A tyrosine on one of the target's strands, with a glutamate just two places along, marks a binding site that runs from the start of the chain to a largely nonpolar helix near its end. The target is a Cupin 2 conserved barrel domain-containing protein from Actinomycetes, and the binder is a three-helix minibinder of 69 residues.

Target sequence: MPSASRSTTPVGIDLDIVEGRYAELGDYTVAFETFKTDLDVTPYFHGLPGDVCSCKHLGYVTAGQITFRWPDHEETYVEGDAYVAGPGHSPLIAAGTSTVEFTRTADLQPVMEVIGRNIDAMAEARS

Starting binder: NESAPLSPAEKAQIIAAAAQFLGFYFSRLRKRLEAAGLSPEEVEREMREANRFLEDDPVGFRRFVREQQ

Computed backbone of the complex, before any changes:
């Protein structure tokens, strides 16, 4: 049965803001991420079918915290909390936070297309 | 590129929002480089260069990845 450990999974992403280690486990991609800075993430998922992300991110906070903001309330998850990440929220991630998340690999490609369209729209608006 | 440079916050948002897809891409890139016979040092150099491209120009990187498909 497929498995992965944070310590033995090679680094894929190593940026000033985040280090990520990624492995394929059957139909899933596991992501071990550590966030190096405070992050205020705008919801770039706008435009997915039904304005809701059709993919599930099953997550667990291994250190630190993530706060998901809605227009009228917030929810904070800390070390030891499991969560299902849904659409339409604006996450705040504290520097030093680490997580493990699972996503169906097939679900990742539509996310990239939406993000790409939002990036292109930003670039056009700024030119 | 004719558009204004993205702010650090905008780059962070794009990268964080796309991280798992980008991670999947980089994981497969590593495997391709190894299969092509690159030495461990060469693989790490190519991985660092690709990460630098993403950090410096996430818009250009996204276009590059799309064009390879």

All structures and effects on binding here are computed rather than measured. Each mutant is compared with the parent sequence, the best design up to that point, and its mutations are carried forward only where stated. Mutated residues always belong to the binder, and the partners they touch belong to the target.

Problem: Binder E10 forms a salt bridge with target R126 and touches M122, while F21 rests against target L108, Q109 and M112. Is E10->R/F21->K a gain or a loss for binding?

Solution: It is predicted to be a wash. The binder shifts, R10 finds no lasting partner, and K21 keeps only L108. A new salt bridge from binder K31 to target E24 may offset the losses.

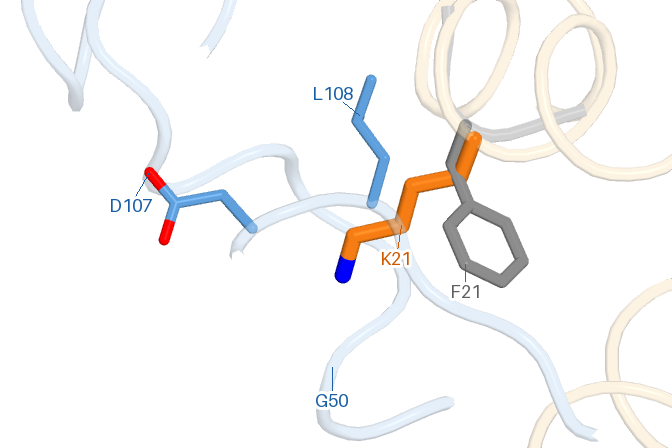
F21->K near target G50, D107 and L108, with the old binder laid onto the new pose, the old side chain gray, the new one orange and target residues blue. Only one of the repeated predictions is pictured each time, with dashes for its possible hydrogen bonds; only those that persist from model to model count as bonds in the text.

Problem: N51, on binder helix 2, hydrogen-bonds to the backbone of target G12 and D14 and touches I13 and L15. Does N51->D gain or lose affinity?

Solution: It loses a great deal of predicted affinity, and the binder can no longer be placed reliably. Asparagine's amide can both donate and accept hydrogen bonds, whereas charged aspartate only accepts, which probably spoils the pairing with the target backbone.

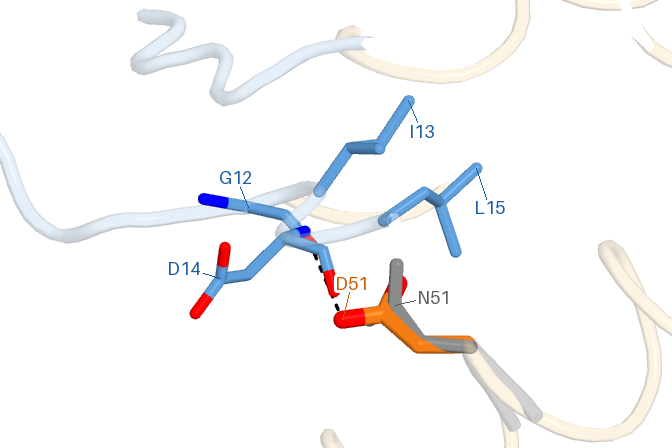
N51->D beside target G12, I13, D14 and L15.

Problem: Binder L6, in a loop, grazes target M122 and R126. Q20, on helix 1, touches target A31 and hydrogen-bonds to E101 and T103. Would L6->S/Q20->R hurt binding?

Solution: No real effect is predicted. S6 stays peripheral, while R20 leans on target H57 and forms a salt bridge with E101. One polar attachment to these strands seems to stand in for another.

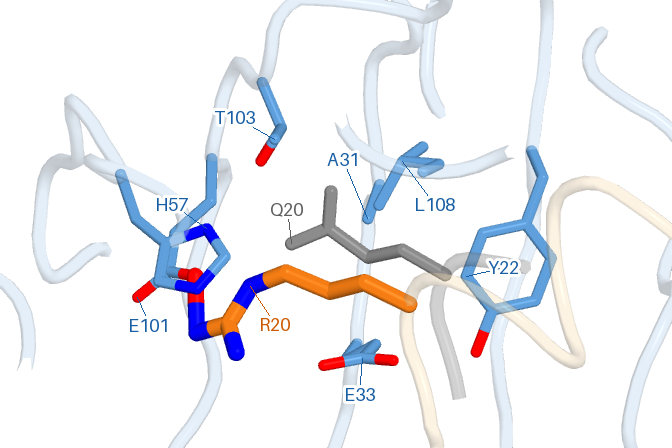
Q20->R among target A31, H57, E101 and T103.

Problem: Imagine E10->F alone, replacing the helix 1 glutamate that meets target M122 and R126. How would affinity compare?

Solution: Computed affinity is roughly unchanged. F10 makes no lasting contact with the target, which suggests that the R126 salt bridge is dispensable in this parent sequence.

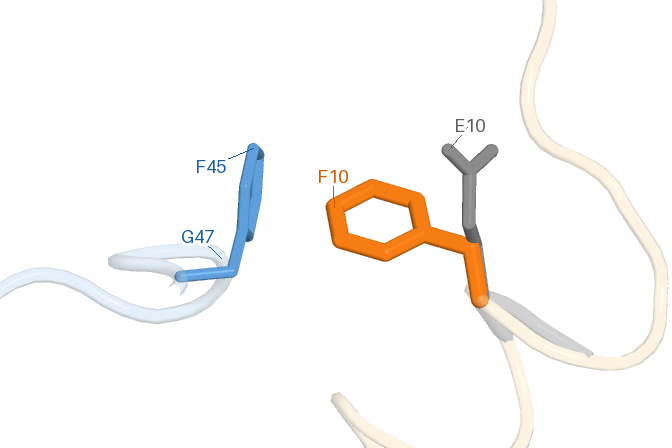
E10->F with target F45 and G47, the old binder laid onto the new pose.

Problem: On helix 1, Q13 hydrogen-bonds to target Y44 and the D40 backbone, while R30 lies against target P10 and bonds to the V11 backbone. Is Q13->L/R30->G a gain or a loss?

Solution: It is a predicted loss, and the binder's placement becomes uncertain. Neither replacement can make side-chain hydrogen bonds, and glycine may also loosen the helix. Either mutation could be responsible.

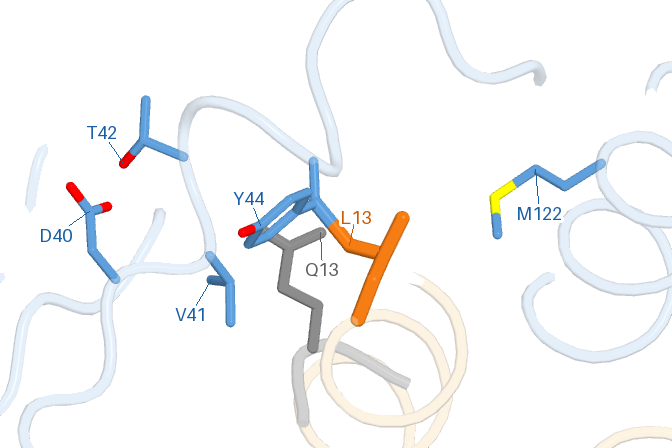
Q13->L near target D40, V41 and Y44.

Problem: A19, on helix 1, sits at the edge of contact with target I13, Y22 and E33. Does A19->P gain or lose affinity?

Solution: Neither, as modelled affinity holds about level. P19 presses against E33, and small contacts come and go elsewhere. Proline usually strains a helix, and the contacts do not explain why it is tolerated here.

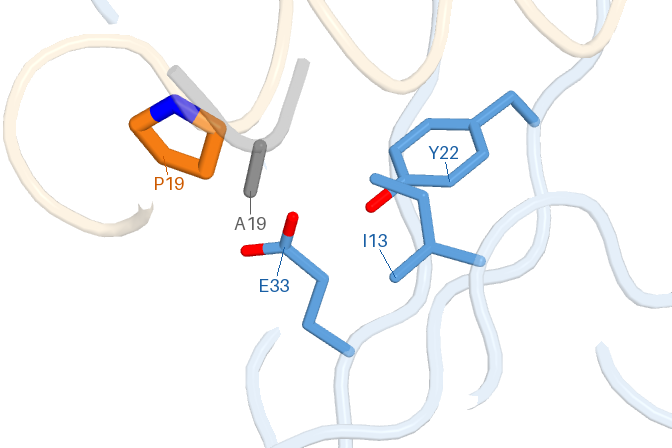
A19->P beside target I13, Y22 and E33.

Problem: Binder F24, on helix 1, lies against target E24 and T105. Would F24->L hurt binding?

Solution: No, it is predicted to help, and this mutant becomes the parent sequence. L24 keeps both partners and adds target L108. Phenylalanine also reaches L108 in several neutral mutants, so the likelier benefit is that a smaller side chain fits more easily beside the polar pair.

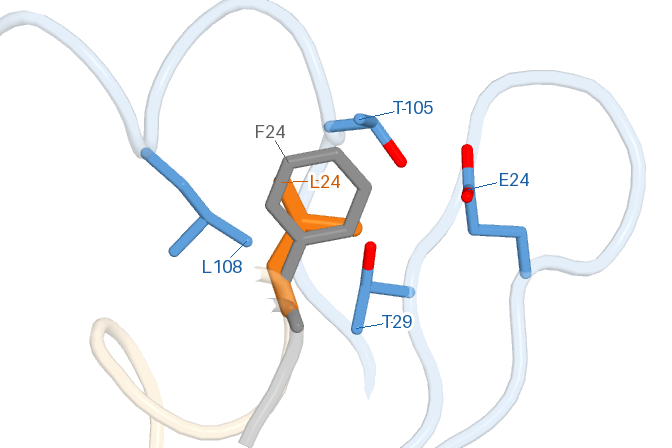
F24->L among target E24, T29, T105 and L108.

Problem: The backbone of binder P5, in the opening loop, hydrogen-bonds to target R126, and L24 touches target E24, T105 and L108. How would P5->G/L24->S compare in affinity?

Solution: Predicted affinity is far higher, and both mutations join the parent sequence. G5 only brushes R126, but neighboring binder L6 now settles against it. S24 just skims target E24 and T29. A freer loop or less crowding at position 24 may seat the binder better, though their shares cannot be separated.

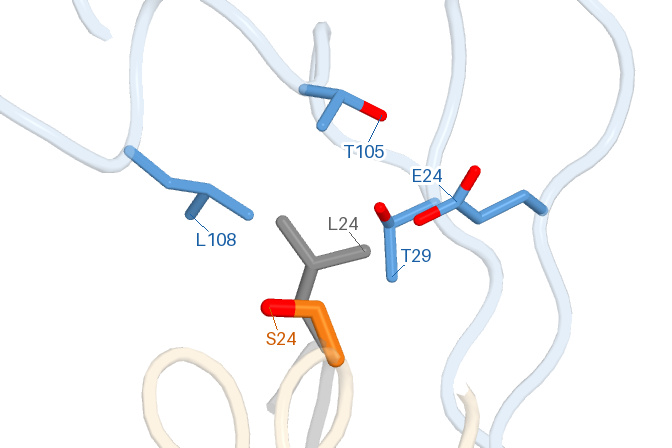
L24->S among target E24, T29, T105 and L108.

Problem: The backbone of binder A19 now hydrogen-bonds to target Y22, which G23, one helical turn along, lightly touches. Is A19->Y/G23->Y a gain or a loss?

Solution: The prediction is a loss. Y19 reaches target I13 and V18 and hydrogen-bonds to E33, while Y23 meets target I13, Y22, T29 and L108. The binder shifts, and helix 1 gives up contacts with target L15, I17 and Y44. The rings probably wedge it out of position.

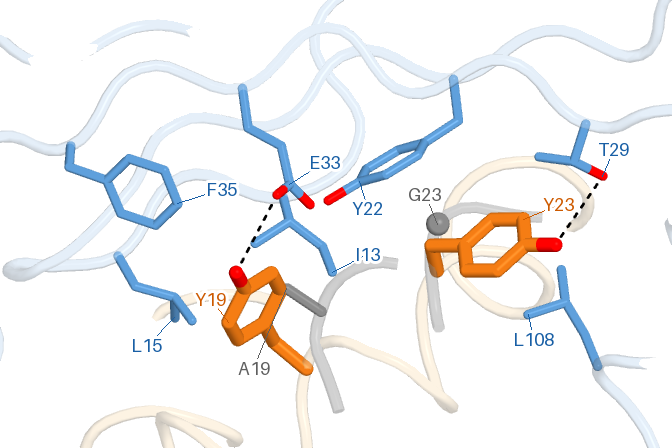
A19->Y/G23->Y near target I13, Y22, T29, E33 and L108.

Problem: Binder A19 bonds through its backbone to target Y22, and R63, on helix 3, forms a salt bridge with target D120. Does A19->G/R63->K gain or lose affinity?

Solution: It loses computed affinity. Both interactions fade to glancing contact. Glycine may make helix 1 too flexible, and the shorter lysine may reach D120 less well than arginine does.

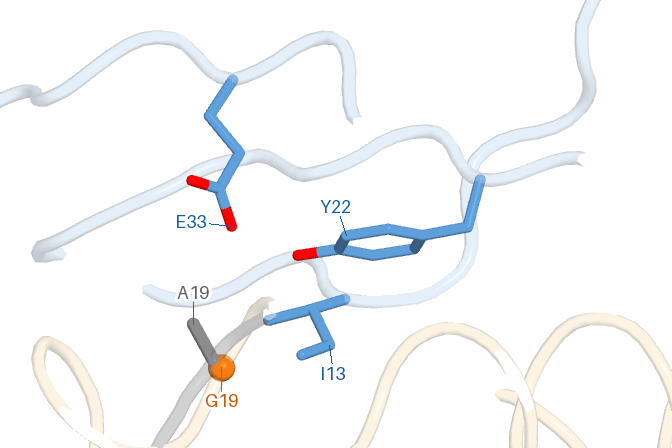
A19->G beside target I13, Y22 and E33.

Problem: R28, on helix 1, forms a salt bridge with target E24, and V59, on helix 3, nestles against target I119 and A123. Would R28->N/V59->Y hurt binding?

Solution: Yes, it is predicted to hurt badly. N28 has no stable partner, and adjacent binder S27 lets go of target Y22. Y59 keeps valine's partners, so the lost salt bridge is the likelier cause, although tyrosine's bulk may contribute.

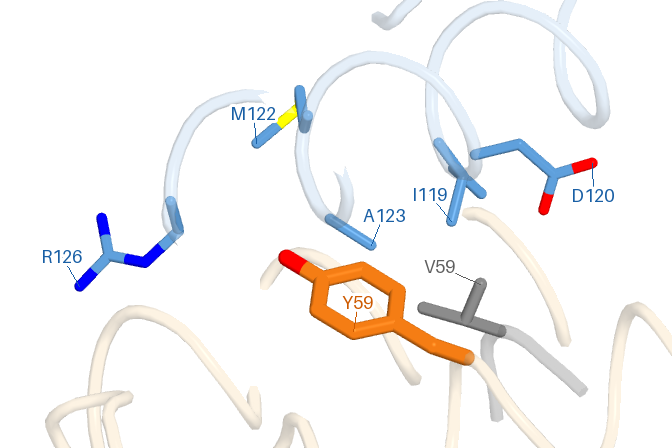
V59->Y near target I119, D120 and A123.

Problem: On helix 1, F26 covers target G12 and I13, and R30 holds target P10 and the V11 backbone. How would the affinity of F26->S/R30->I compare?

Solution: It is predicted to be far lower. S26 retains only G12, I30 hardly reaches its partners, and the binder shifts. Losing both a broad ring and a hydrogen-bond donor probably releases this early stretch of the target.

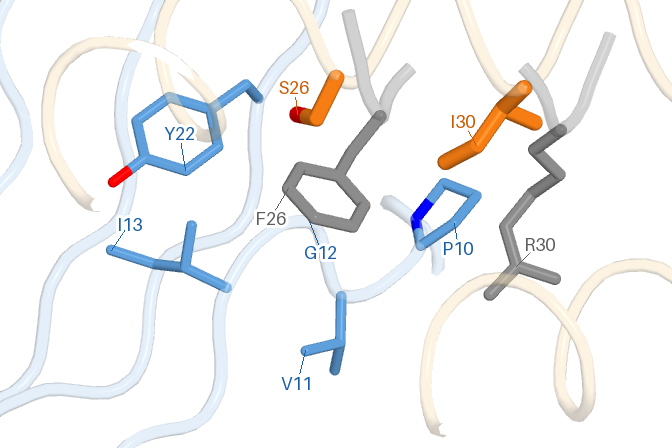
F26->S/R30->I beside target P10, V11, G12 and I13.

Problem: Binder A12, on helix 1, touches target I17, and R28 pairs with target E24. Is A12->F/R28->H a gain or a loss?

Solution: It is a large predicted loss. F12 still touches only I17, H28 trades the salt bridge for a hydrogen bond, and binder Q20 loses target A31 and E33. Mostly uncharged histidine may be a poor substitute for arginine, but crowding by F12 is also possible.

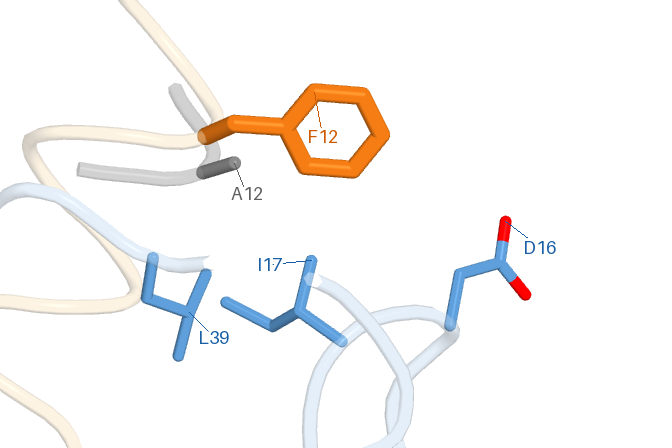
A12->F near target D16, I17 and L39.

Problem: Binder E2, in the opening loop, grazes target A123. E55, on helix 2, touches target L15 and lies close to the likewise negative D16. Does E2->A/E55->R gain or lose affinity?

Solution: It gains predicted affinity, and both mutations enter the parent sequence. A2 remains peripheral, and R55 keeps L15 without forming a salt bridge. Relief of the repulsion from D16 is the plausible reason, though neither mutation is tested alone.

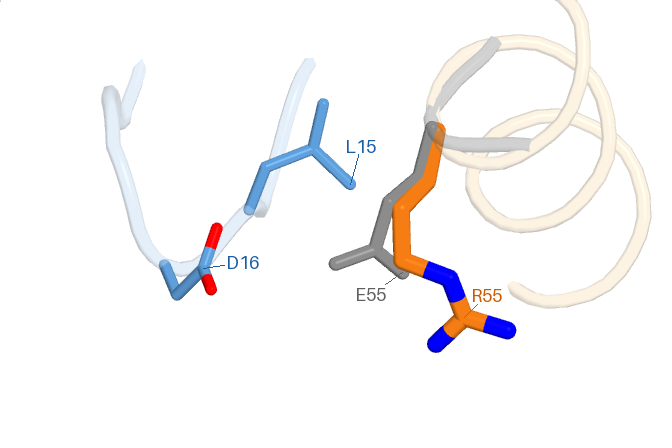
E55->R beside target L15 and D16.

Problem: Binder E10 forms a salt bridge with target R126, and S24 only skims target E24. Would E10->F/S24->K hurt binding?

Solution: Yes, it is expected to hurt. F10 now spreads over target Y44, M122, A123 and R126, but binder V59 loses target I119 and A123. K24 forms no salt bridge with target E24. E10->F is neutral in the starting binder, so either lysine fits poorly or the ring, now engaged, displaces helix 3.

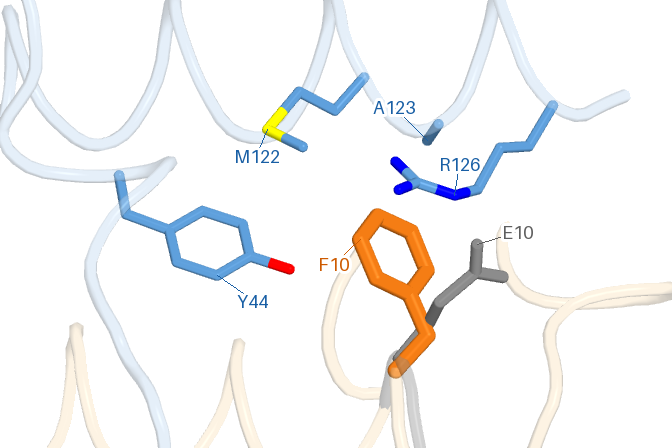
E10->F among target Y44, M122, A123 and R126.

Problem: On helix 1, A17 sits against target V41 and Y44, while S24 makes little contact. Imagine A17->V/S24->L. How would its affinity compare?

Solution: Modelled affinity is comparable. V17 adds target F45 and I115, and L24 meets target E24 and L108, while binder Q13 and A16 lose some packing. The mutations may offset each other, or leucine and serine may differ little here.

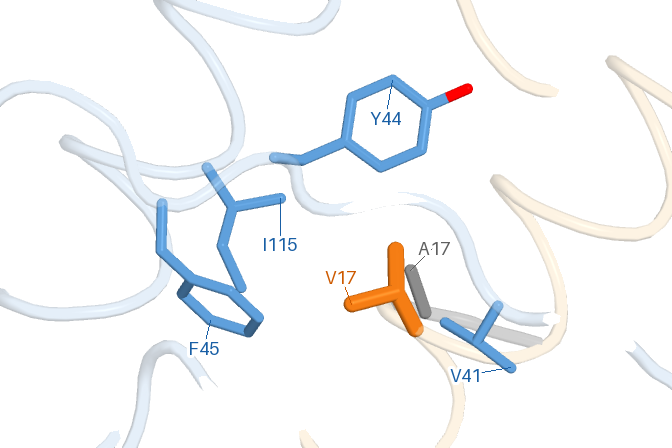
A17->V among target V41, Y44, F45 and I115.

Problem: In the present parent sequence, binder N51 bonds to the backbone of target G12 and D14 and lies along I13 to L15. Is N51->D a gain or a loss in this setting?

Solution: It is again a large predicted loss, with no dependable placement of the binder. The improvements elsewhere apparently cannot make up for exchanging this amide for an acid.

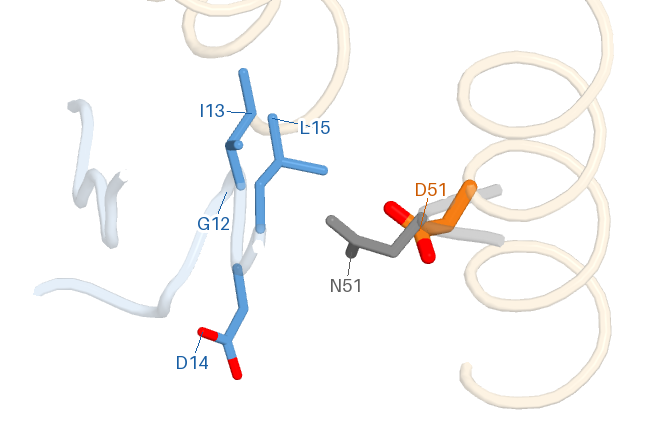
N51->D with target G12, I13, D14 and L15.

Problem: On helix 1, F21 is surrounded by target H57, L108, V111, M112 and I115, and S27 touches target Y22 and bonds to its backbone. Does F21->W/S27->Q gain or lose affinity?

Solution: Neither, as predicted affinity stays about the same. W21 lies against target L108, Q109 and M112, and Q27 touches Y22 without the hydrogen bond. This part of the target helix seems to accommodate several long side chains.

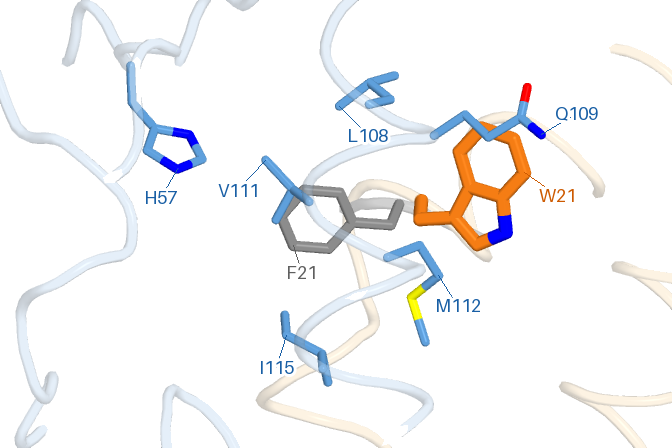
F21->W among target H57, L108, Q109, V111, M112 and I115.

Problem: Binder A2 brushes target A123, and G23 brushes target Y22. Would A2->Y/G23->Y hurt binding?

Solution: Yes, the predicted harm is severe. Y2 stays peripheral, while Y23 pushes against target Y22, T29 and A31, and binder Q20 loses its hydrogen bonds to target E33 and E101. Both mutants carrying Y23 fare worse, suggesting that the helix needs clearance here to approach the strands.

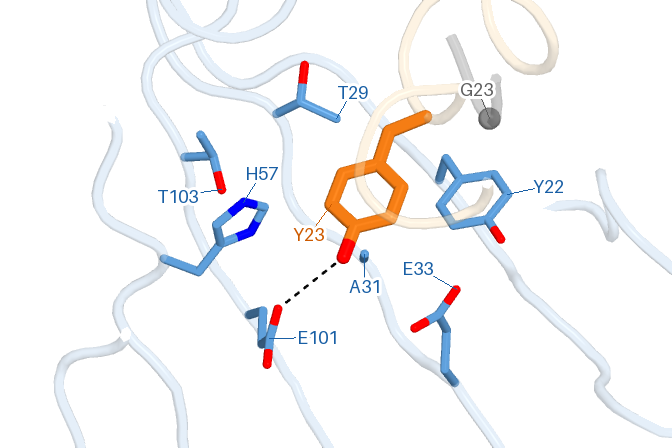
G23->Y near target Y22, T29, A31, E33 and E101.

The best design overall carries E2->A/P5->G/F24->S/E55->R and is predicted to bind far better than the starting binder, with a confidently modelled interface.

Final binder: NASAGLSPAEKAQIIAAAAQFLGSYFSRLRKRLEAAGLSPEEVEREMREANRFLRDDPVGFRRFVREQQ

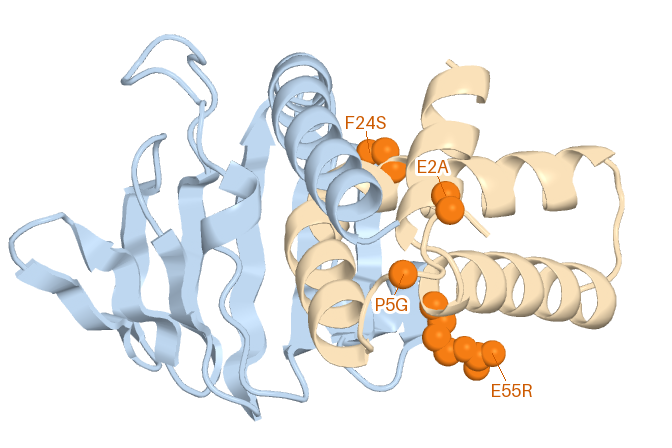
The whole final complex, with the target pale blue, the binder pale orange and the side chains that differ from the start as orange spheres.

The predictions favor a binder that grips the target from P10 to L15. The clearest requirement is asparagine at binder position 51, bonding to the target backbone. Paired mutations also support an aromatic F26 and a hydrogen-bonding R30 along that stretch, and a positive R28 facing target E24. More tentatively, they support a polar Q13 at target D40 and Y44, and R63 opposite target D120. Arginine appears to suit position 55, beside target D16, better than glutamate.

Where helix 1 crosses the target's strands, the predictions favor small side chains: alanine at 19 (proline is tolerated), glycine at 23, and serine or at most leucine at 24. Glycine at binder position 5 accompanies the largest gain, while positions 20 and 21 accept some variety. The choices to avoid are aspartate at 51, rings at 23 or 24, and probably an uncharged residue at 28 or an acid at 55. Added bulk often makes new contacts on this target without improving predicted binding.